# Replacing residues in an antibody against a SirA family protein

The target was a SirA family protein from Alphaproteobacteria: MAPDEEQFLDATSLKCPLPVLKAKKTLKMMQEGKTLRVISTDPGSVRDFTHFCETTGNKLIEAVEGDGIFTFRICKGVGV

The starting antibody Fv, numbered sequentially along each chain, was: VH: QVQLVESGAEVKKPGSSVKVSCKASGGDFEDFVLSWVRQAPGQGPEWMGGILVFFNLPKYAPKFQGRVTITADDFAGTVYMELSSLRSEDTAMYYCAKGLEGGSPYALDVWGKGTTVTVSS VL: QSVLTQPPSVSAAPGQKVTISCSGSSSNIGRDDVSWYQQLPGTAPKLLIYDNNKRPSGIPDRFSGSKSGTSATLGITGLQTGDEADYYCGTADSSLSENVVFGGGTKLTVL

Predicted complex (target, then binder):
């Protein structure tokens, strides 16, 4: 998949729950099957994004941490 | 656009409980972070707690932990605050307020008009 | 005692400038963004400044905010009699599990 088809959300300036709320709004506008990459620095985002994907039907493809930055890749689910 | 309306004024006896409602209209209620803030006569505002409606996840100020309960009814578009074991120092104006959606959720950009809770013998 | 310290009052003449200070700590202003509120007599607070220095839509640019270290400042230029109000700073405090804290307030009198 080409990098320019992946949407990007920089949430590193935001405290929880804002990263997941902004991701929710961004995903709402995306086509099914497209991927959103989110970066965050608030460690609470790990729990928030895990819970969000489990309850909404969006698929958490990747959740990684390095150098205090949390990266999430989320595939927009069918009917979401 | 977003409007917040608290329930009517209450007069309560010491030791009882009060439940105040906050009806939201406009905007997307599920996305709101709502706070309850009180203000005693002649005093500054005091944050009691808040709730992320989407997760139905409240947080409480330590001073009120154990006495306050904040809940959301997504169907009714309404948030509730219940304060128990009332004392005379709980006499205040009670506000609900919405966190800013394009910045810190603790920057409160929409406020209700407030409702008075009076605790007297 | 408020976690955030503000002068109890300030005054200036119409057309002049005033600043209102808000002093906190490393657990609040030092780590978190500051907001400012105006409260006219008999009304709910109104957000004037968020994220240290940003104005919500409808707030004129004669209101400004800044932050340095553990302190924040609200600036008001071109004072008008309608600016006579109480002003509060607010922020989150990370030592309190992201509890919201407010200053004790500053009464602005326009002479």
């Amino acid at each position: 998949m080409a990098p320019d088809e992946e949407q990007f959300l920089d949430a590193t300036s935001l405290k929880c729950p804002l990263p997941v709320l902004k991701a929710k709004k961004t995903l709402k506008m995306m086509q099914e099957g497209k991927t959103l990459r989110v970066i965050s620095t608030d460690p609470g985002s790990v729990r928030d994004f895990t819970h969000f994907c489990e309850t909404t039907g969006n698929k958490l493809i990747e959740a990684v941490e390095g150098d205090g930055i949390f990266t999430f890749r989320i595939c927009k689910g069918v009917g979401v | 656009q977003v409007q917040l309306v608290e329930s009517g004024a209450e007069v309560k006896k010491p030791g009882s409980s009060v439940k105040v409602s906050c009806k939201a209209s406009g905007g997307d209620f599920e996305d709101f972070v709502l706070s309850w803030v009180r203000q005693a006569p002649g005093q500054g505002p005091e944050w009691m707690g808040g709730i992320l409606v989407f997760f139905n996840l409240p947080k409480y100020a330590p001073k009120f932990q154990g006495r306050v309960t904040i809940t959301a009814d997504d169907f009714a578009g309404t948030v509730y605050m219940e304060l128990s074991s009332l004392r005379s120092e709980d006499t205040a104006m009670y506000y609900c307020a919405k966190g800013l959606e394009g910045g810190s959720p603790y920057a409160l950009d929409v406020w209700g008009k407030g409702t008075t809770v009076t605790v007297s013998s | 005692q408020s976690v955030l310290t503000q002068p109890p009052s300030v005054s200036a003449a119409p057309g002049q400038k005033v600043t209102i200070s808000c002093s906190g700590s490393s657990s609040n202003i030092g780590r978190d963004d500051v907001s400012w509120y105006q409260q006219l007599p008999g009304t709910a607070p109104k957000l004037l400044i968020y994220d240290n220095n940003k104005r919500p839509s409808g707030i004129p640019d004669r209101f400004s905010g800044s932050k340095s270290g553990t302190s924040a400042t609200l600036g008001i230029t071109g004072l008008q009699t309608g600016d006579e109000a109480d002003y509060y700073c607010g922020t989150a405090d990370s030592s309190l599990s992201e509890n919201v804290v407010f200053g004790g307030g500053t009464k602005l009198t326009v002479l």

All structures and binding outcomes described here were computed predictions, and none was measured in an experiment.

## Heavy-chain D to W at position 28 and Y to K at position 106

Heavy-chain D28 lay in CDR-H1 and Y106 in CDR-H3. Their contacts were unknown, because the starting design, which served as the reference, could not be placed reliably on the target. Together the replacements were expected to hurt and were dropped. The mutant's placement was also uncertain, leaving no contacts to explain why.

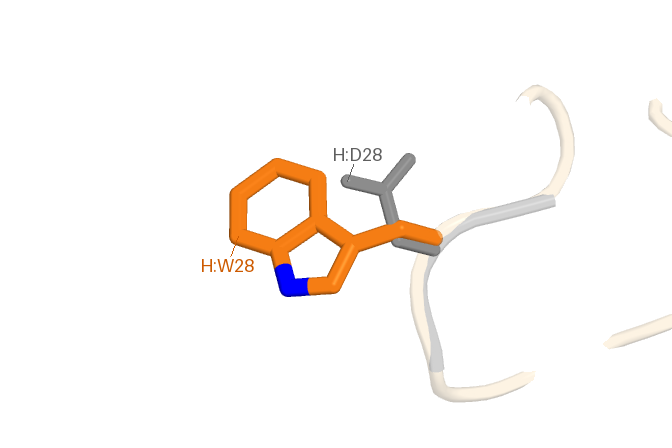
Heavy-chain D to W at position 28, with the old binder overlaid on the new pose, the old side chain gray and the new one orange; target residues, blue elsewhere, were too distant to draw. Throughout, dashed lines are the polar contacts of just the one model drawn; the discussion ignores those that don't recur across predictions.

## Heavy-chain G to P at position 103

Rigid proline replaced the flexible heavy-chain G103 of CDR-H3, whose partners were likewise unknown. This was expected to hurt, so the reference stayed. Neither design docked convincingly enough to suggest a cause.

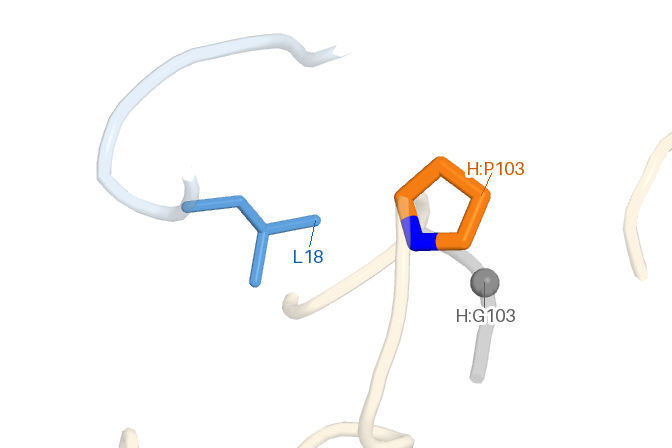
Heavy-chain G to P at position 103 near target L18, with the old binder overlaid on the new pose.

## Heavy-chain F to I at position 55 and G to S at position 102

Neither heavy-chain F55 in CDR-H2 nor G102 in CDR-H3 had dependable contacts. Replacing them was expected to help greatly, and this mutant became the reference.

A well-defined complex emerged. Heavy-chain I55 rested against target H51, F52 and T55, all helical residues, and its backbone hydrogen-bonded to H51. Heavy-chain S102 only grazed target L18. Isoleucine may have fitted the helix better than a bulky ring, although neither replacement was tested alone.

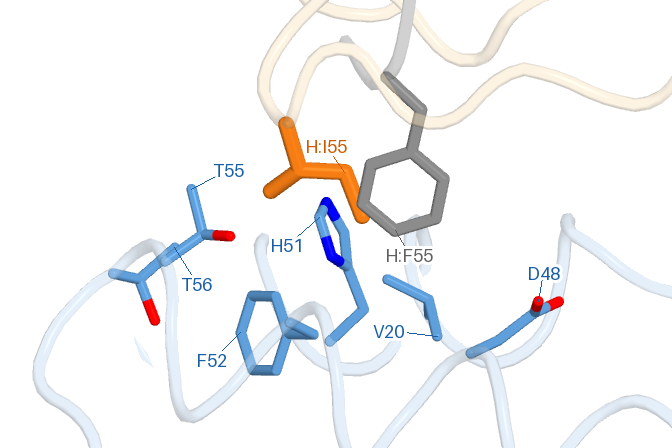
Heavy-chain F to I at position 55, with target H51, F52 and T55.

## Heavy-chain D to L at position 31

Heavy-chain D31, in CDR-H1, leaned on target L21 and formed salt bridges with target K24 and K25. Leucine in its place was expected to hurt badly and was rejected. The antibody lost its clear placement, probably because leucine, though similar in shape, offered the lysines no negative charge.

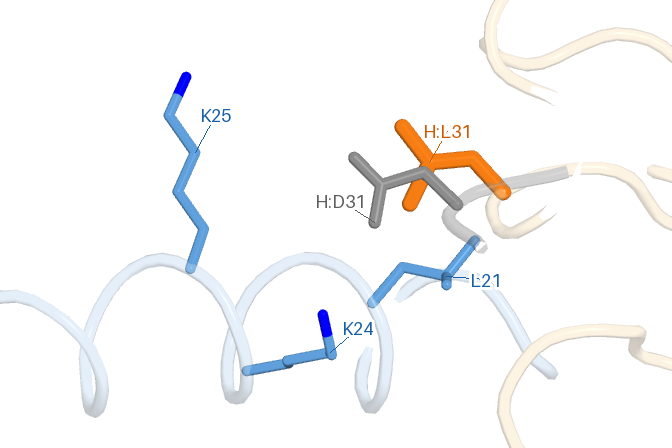
Heavy-chain D to L at position 31, with target L21, K24 and K25.

## Heavy-chain S to H at position 102

Histidine replaced heavy-chain S102, which just brushed target L18. The expected effect was neutral, and serine stayed. Histidine found no lasting partner, and heavy-chain L57 lost contact with target R47. Apparently neither that contact nor the serine side chain mattered much.

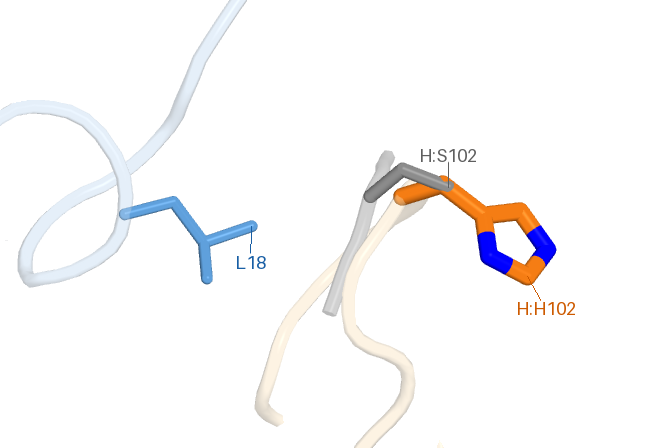
Heavy-chain S to H at position 102, with target L18.

## Heavy-chain D to S at position 31

Small, polar serine replaced heavy-chain D31, the partner of target L21, K24 and K25. It was expected to hurt and was not kept. Serine still met L21, but the salt bridges vanished, as did the contact of heavy-chain L57 with target R47. Polarity alone seemed a poor substitute for charge.

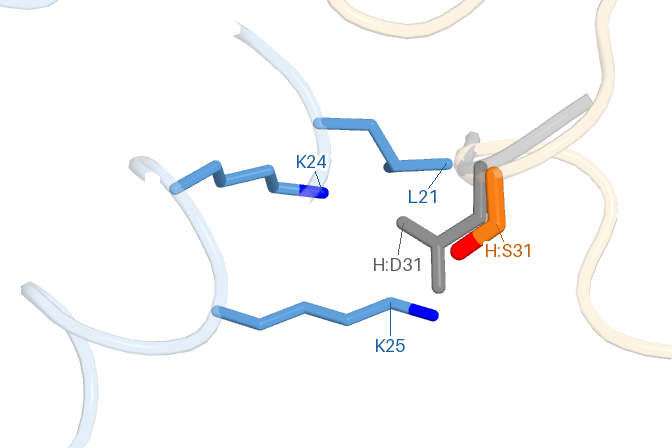
Heavy-chain D to S at position 31, with target L21, K24 and K25.

## Heavy-chain I to Y at position 55 and S to Y at position 104

Heavy-chain I55 lay against target H51, F52 and T55, while heavy-chain S104 in CDR-H3 skimmed target L18. Tyrosines at these positions were expected to hurt severely, and the reference stood. No trustworthy complex formed. The large rings may have crowded the interface, but their separate effects were unknown.

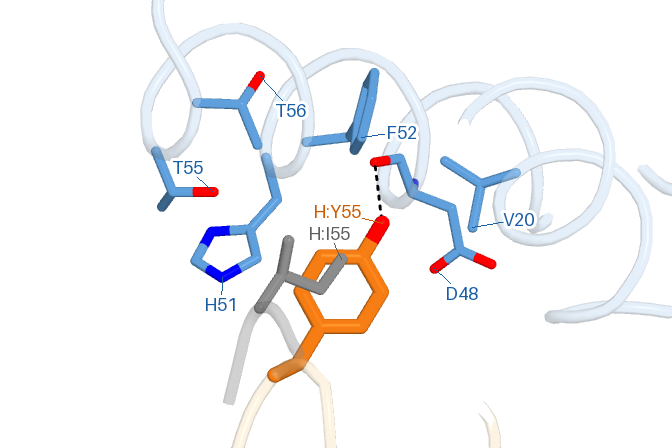
Heavy-chain I to Y at position 55, with target H51, F52 and T55.

## Heavy-chain D to Q at position 31

This mutant put a longer, neutral amide where heavy-chain D31 had touched target L21 and paired with K24 and K25. The replacement was expected to hurt greatly and was discarded.

Glutamine scarcely reached target K24, and the interface shifted. Heavy-chain V33, L52 and L57 parted from target P17, V20 and R47, respectively. Heavy-chain Y106 met target P17, and the backbone of light-chain R31 hydrogen-bonded to target K15. These gains apparently could not offset the lost charge and packing.

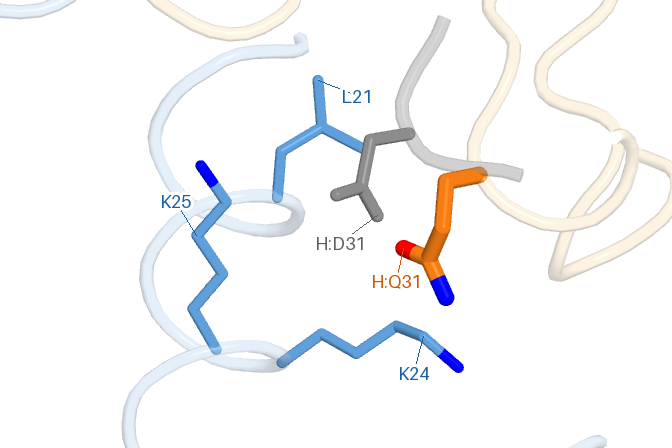
Heavy-chain D to Q at position 31, with target L21, K24 and K25.

## Heavy-chain L to F at position 52

Heavy-chain L52, in CDR-H2, nestled against the nonpolar target residues P17 and V20. Enlarging it to phenylalanine was expected to hurt badly, so leucine stayed.

The ring kept P17 but lost V20. Nearby, heavy-chain F54 traded target F52 for P17, and heavy-chain L57 left target R47. Although still hydrophobic, phenylalanine was probably too bulky to fit without disturbing the loop.

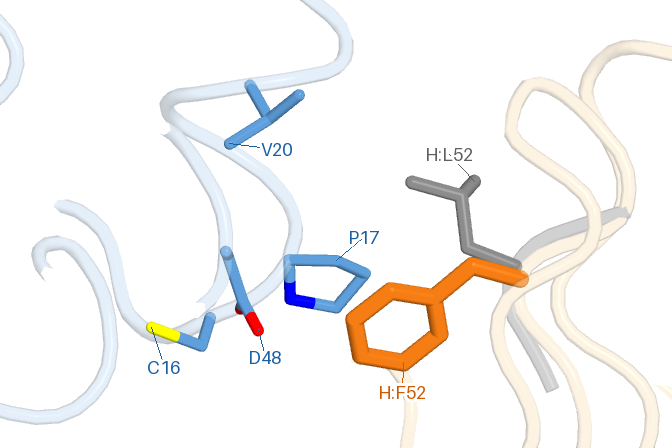
Heavy-chain L to F at position 52, with target C16, P17, V20 and D48.

## Heavy-chain I to Q at position 55

Glutamine replaced heavy-chain I55, which contacted target H51, F52 and T55. It was expected neither to help nor to hurt, and isoleucine was retained.

Glutamine exchanged those contacts for a hydrogen bond to the backbone of target D48, while heavy-chain L52 and L57 lost their packing with target V20 and D48, respectively. The new bond may have balanced the losses, suggesting that this position did not have to be hydrophobic.

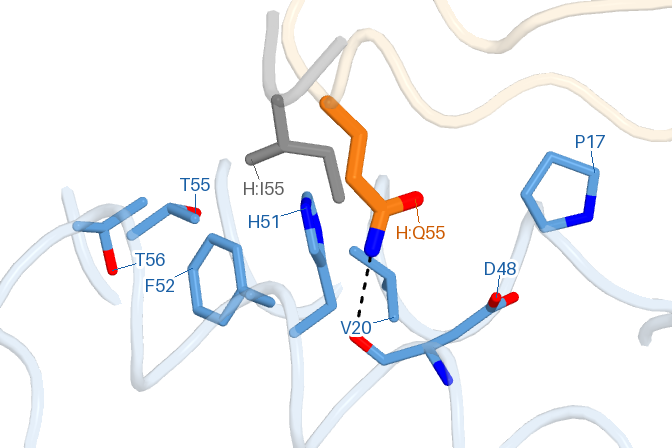
Heavy-chain I to Q at position 55, with target D48, H51, F52 and T55.

## Heavy-chain D to A at position 31

Alanine removed the carboxylate of heavy-chain D31, which sat on target L21 and engaged K24 and K25. Expected to hurt severely, it was set aside. The antibody's placement became uncertain. Since small and large neutral residues alike had fared worse than aspartate, missing charge was the likeliest shared cause.

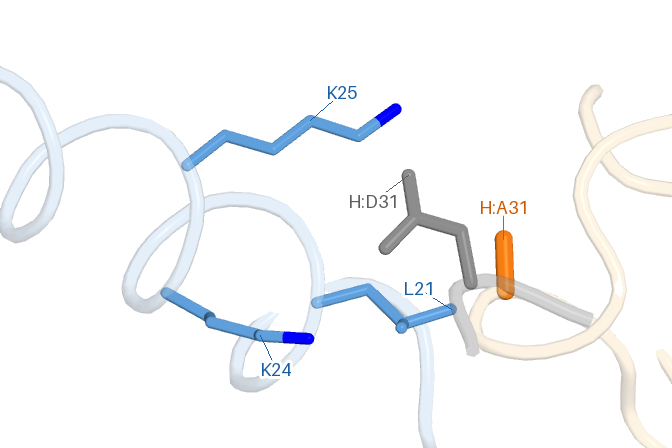
Heavy-chain D to A at position 31, with target L21, K24 and K25.

## Heavy-chain E to Q at position 30 and F to Q at position 54

Heavy-chain E30 in CDR-H1 formed a salt bridge with target K24, and heavy-chain F54 in CDR-H2 covered target V20, L21, K24 and F52. The paired glutamines were expected to hurt greatly and were dropped. The mutant had no reliable binding mode. Losing the charge, the aromatic surface or both could have been responsible.

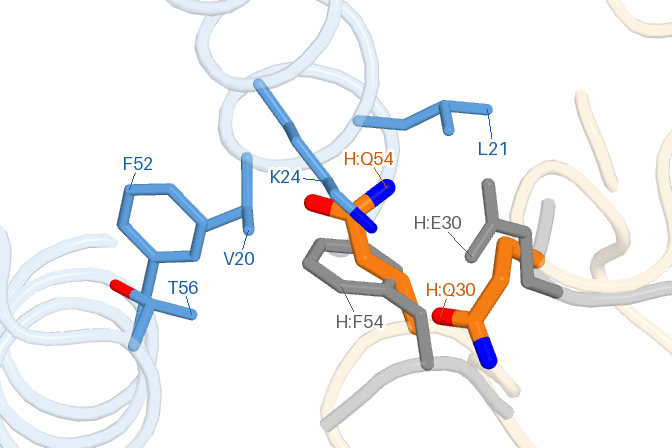
Heavy-chain F to Q at position 54 and E to Q at position 30, with target V20, L21, K24 and F52.

## Heavy-chain Y to W at position 106

Heavy-chain Y106 made only glancing contact with target K15 and C16. Tryptophan there was expected to hurt, leaving the reference unchanged. It reached target P17, while heavy-chain L57 lost target R47. That loss had seemed harmless in the histidine mutant, so the contacts gave no clear explanation.

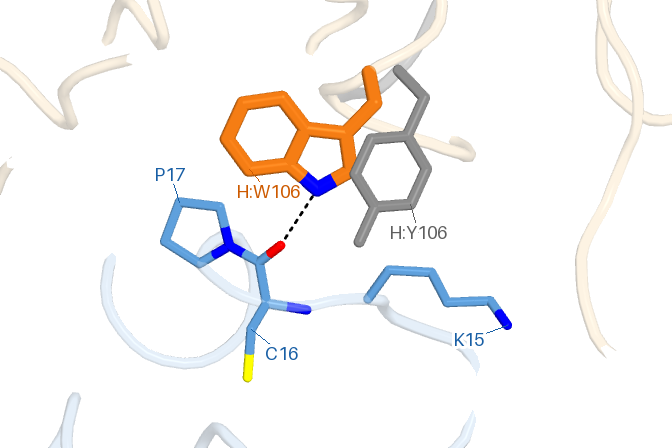
Heavy-chain Y to W at position 106, with target K15, C16 and P17.

## Heavy-chain G to P at position 103, beside S102

In this reference, heavy-chain G103 lightly touched target L14, K15 and L18. Proline was expected to help, and the mutant became the new reference.

The backbones of heavy-chain P103 and target K15 formed a hydrogen bond. Heavy-chain S104 also settled against K15, and heavy-chain E101 gained packing with target L21 and a salt bridge with target K25. Proline plausibly held CDR-H3 in a useful shape. The same replacement had been expected to hurt the starting design, so its value depended on the surrounding sequence.

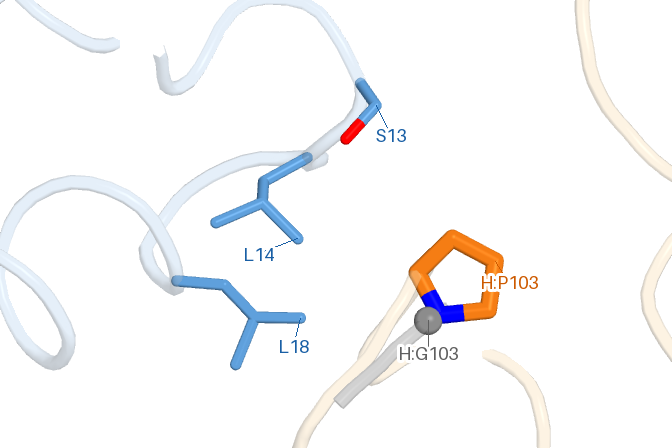
Heavy-chain G to P at position 103, with target S13, L14 and L18.

## Heavy-chain L to Q at position 52 and Y to G at position 106

Heavy-chain L52 rested on target P17 and V20, and heavy-chain Y106 now hydrogen-bonded to the backbone of target C16. Replacing both was expected to hurt badly, and neither change was kept. The complex became ill-defined, perhaps because a polar amide faced a nonpolar patch, because the tyrosine side chain was gone, or both.

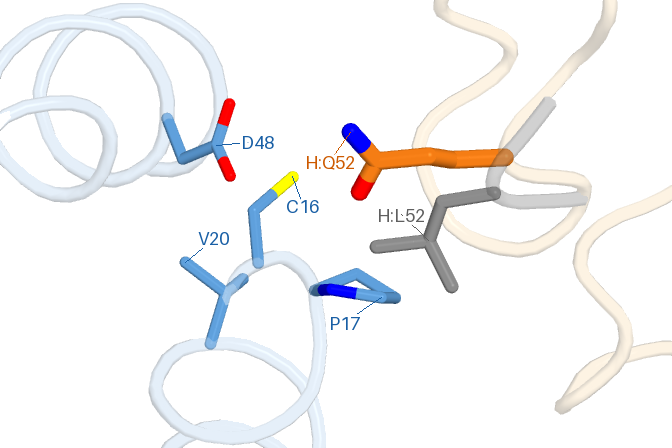
Heavy-chain L to Q at position 52, with target C16, P17, V20 and D48.

## Heavy-chain P to T at position 58

Heavy-chain P58, in CDR-H2, only just reached target R47. Threonine was expected to help and was carried into the reference.

Its backbone hydrogen-bonded to R47. Heavy-chain I55 regained a contact with target T55 that had lapsed, while heavy-chain F54 lost target L21. Removing the proline ring may have freed the backbone to approach the helix.

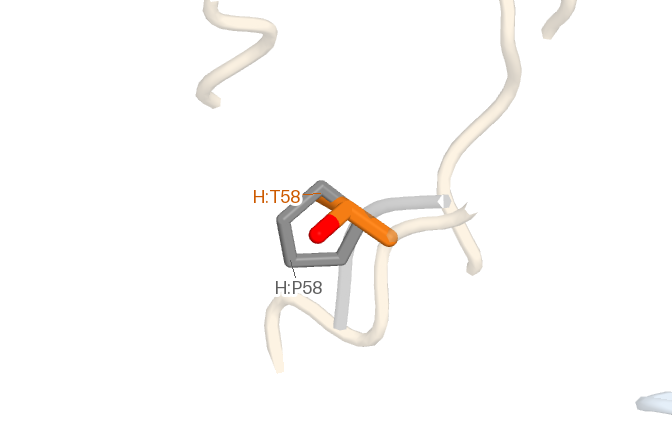
Heavy-chain P to T at position 58, with no target residue near enough to draw.

## Heavy-chain P to G at position 103

Glycine returned in place of heavy-chain P103, whose backbone bonded to that of target K15. This was expected to hurt, so proline remained.

The hydrogen bond survived and heavy-chain F54 recovered target L21, but heavy-chain E101 lost target L21 and K25. Proline's benefit therefore seemed to lie more in positioning E101 than in the backbone bond.

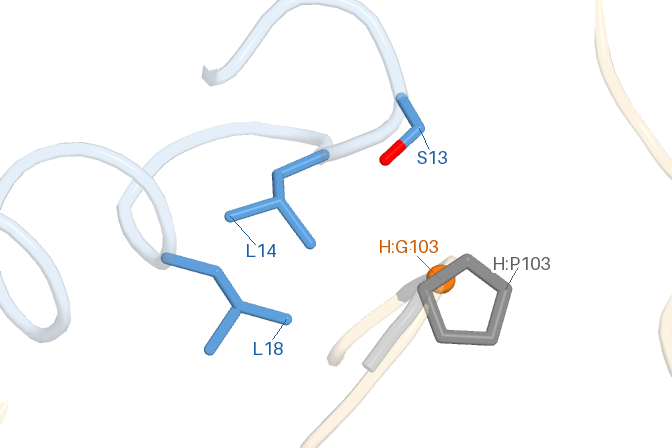
Heavy-chain P to G at position 103, with target S13, L14 and L18.

## Heavy-chain E to P at position 101

Heavy-chain E101, in CDR-H3, lay along target L21 and formed a salt bridge with target K25. Replacing it with proline was expected to hurt, and the reference held. Proline merely grazed target L18, and heavy-chain F54 regained target L21. The lost salt bridge and packing probably mattered, though a constrained backbone may also have contributed.

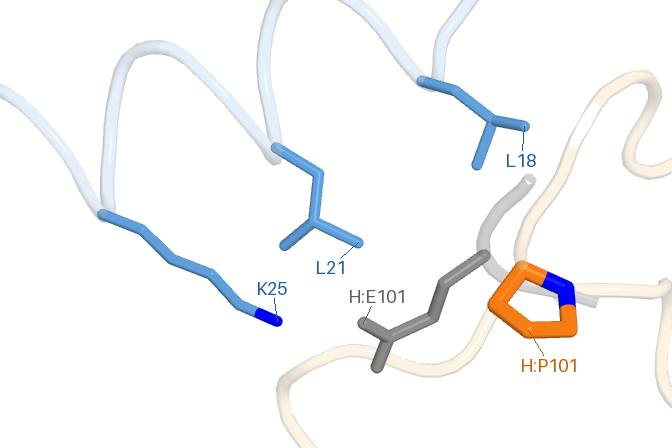
Heavy-chain E to P at position 101, with target L18, L21 and K25.

## The resulting design

The best design carried heavy-chain F to I at position 55, P to T at position 58, G to S at position 102 and G to P at position 103. Together these were expected to help greatly relative to the start, and the interface was modelled with confidence.

Its sequence was: VH: QVQLVESGAEVKKPGSSVKVSCKASGGDFEDFVLSWVRQAPGQGPEWMGGILVFINLTKYAPKFQGRVTITADDFAGTVYMELSSLRSEDTAMYYCAKGLESPSPYALDVWGKGTTVTVSS VL: QSVLTQPPSVSAAPGQKVTISCSGSSSNIGRDDVSWYQQLPGTAPKLLIYDNNKRPSGIPDRFSGSKSGTSATLGITGLQTGDEADYYCGTADSSLSENVVFGGGTKLTVL

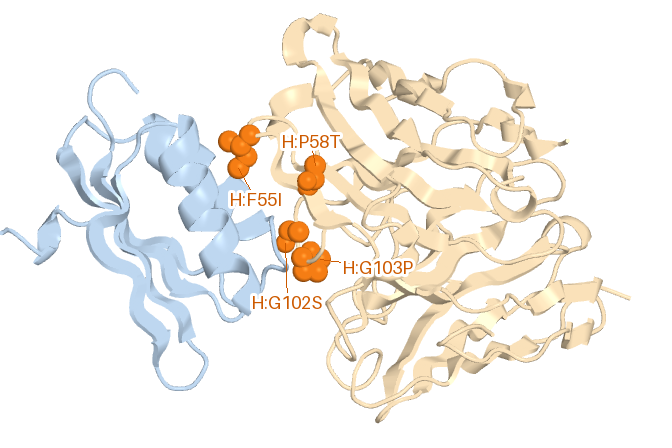
The whole final complex, with the target pale blue, the binder pale orange and side chains that differ from the start as orange spheres.

## What the predictions favored

The predictions favored acidic side chains facing the target's lysines. Heavy-chain E30, D31 and E101 engaged target K24 and K25, with the clearest evidence for aspartate at position 31. Light-chain D32 and E98 paired with target K15, although E98 also lay near the like-charged target D42; neither light-chain residue was varied.

Packing came from heavy-chain V33 and a medium-sized aliphatic L52 around target P17 and V20, from aromatic heavy-chain F54 on target K24 and F52, and from heavy-chain I55 and L57 around target H51. Glutamine served about as well at position 55. Heavy-chain P105 and Y106 lay against the target loop around K15.

Backbone preferences were local: in the heavy chain, threonine was favored over proline at position 58, and proline over glycine at 103 once I55 and S102 were present. Position 102 accepted serine or histidine.

The predictions argued against neutralizing heavy-chain D31, and against phenylalanine at position 52, proline at 101 or tryptophan at 106. Tyrosine at heavy-chain positions 55 and 104 and glutamine at 30, 52 and 54 also looked risky, but were tested only in paired replacements.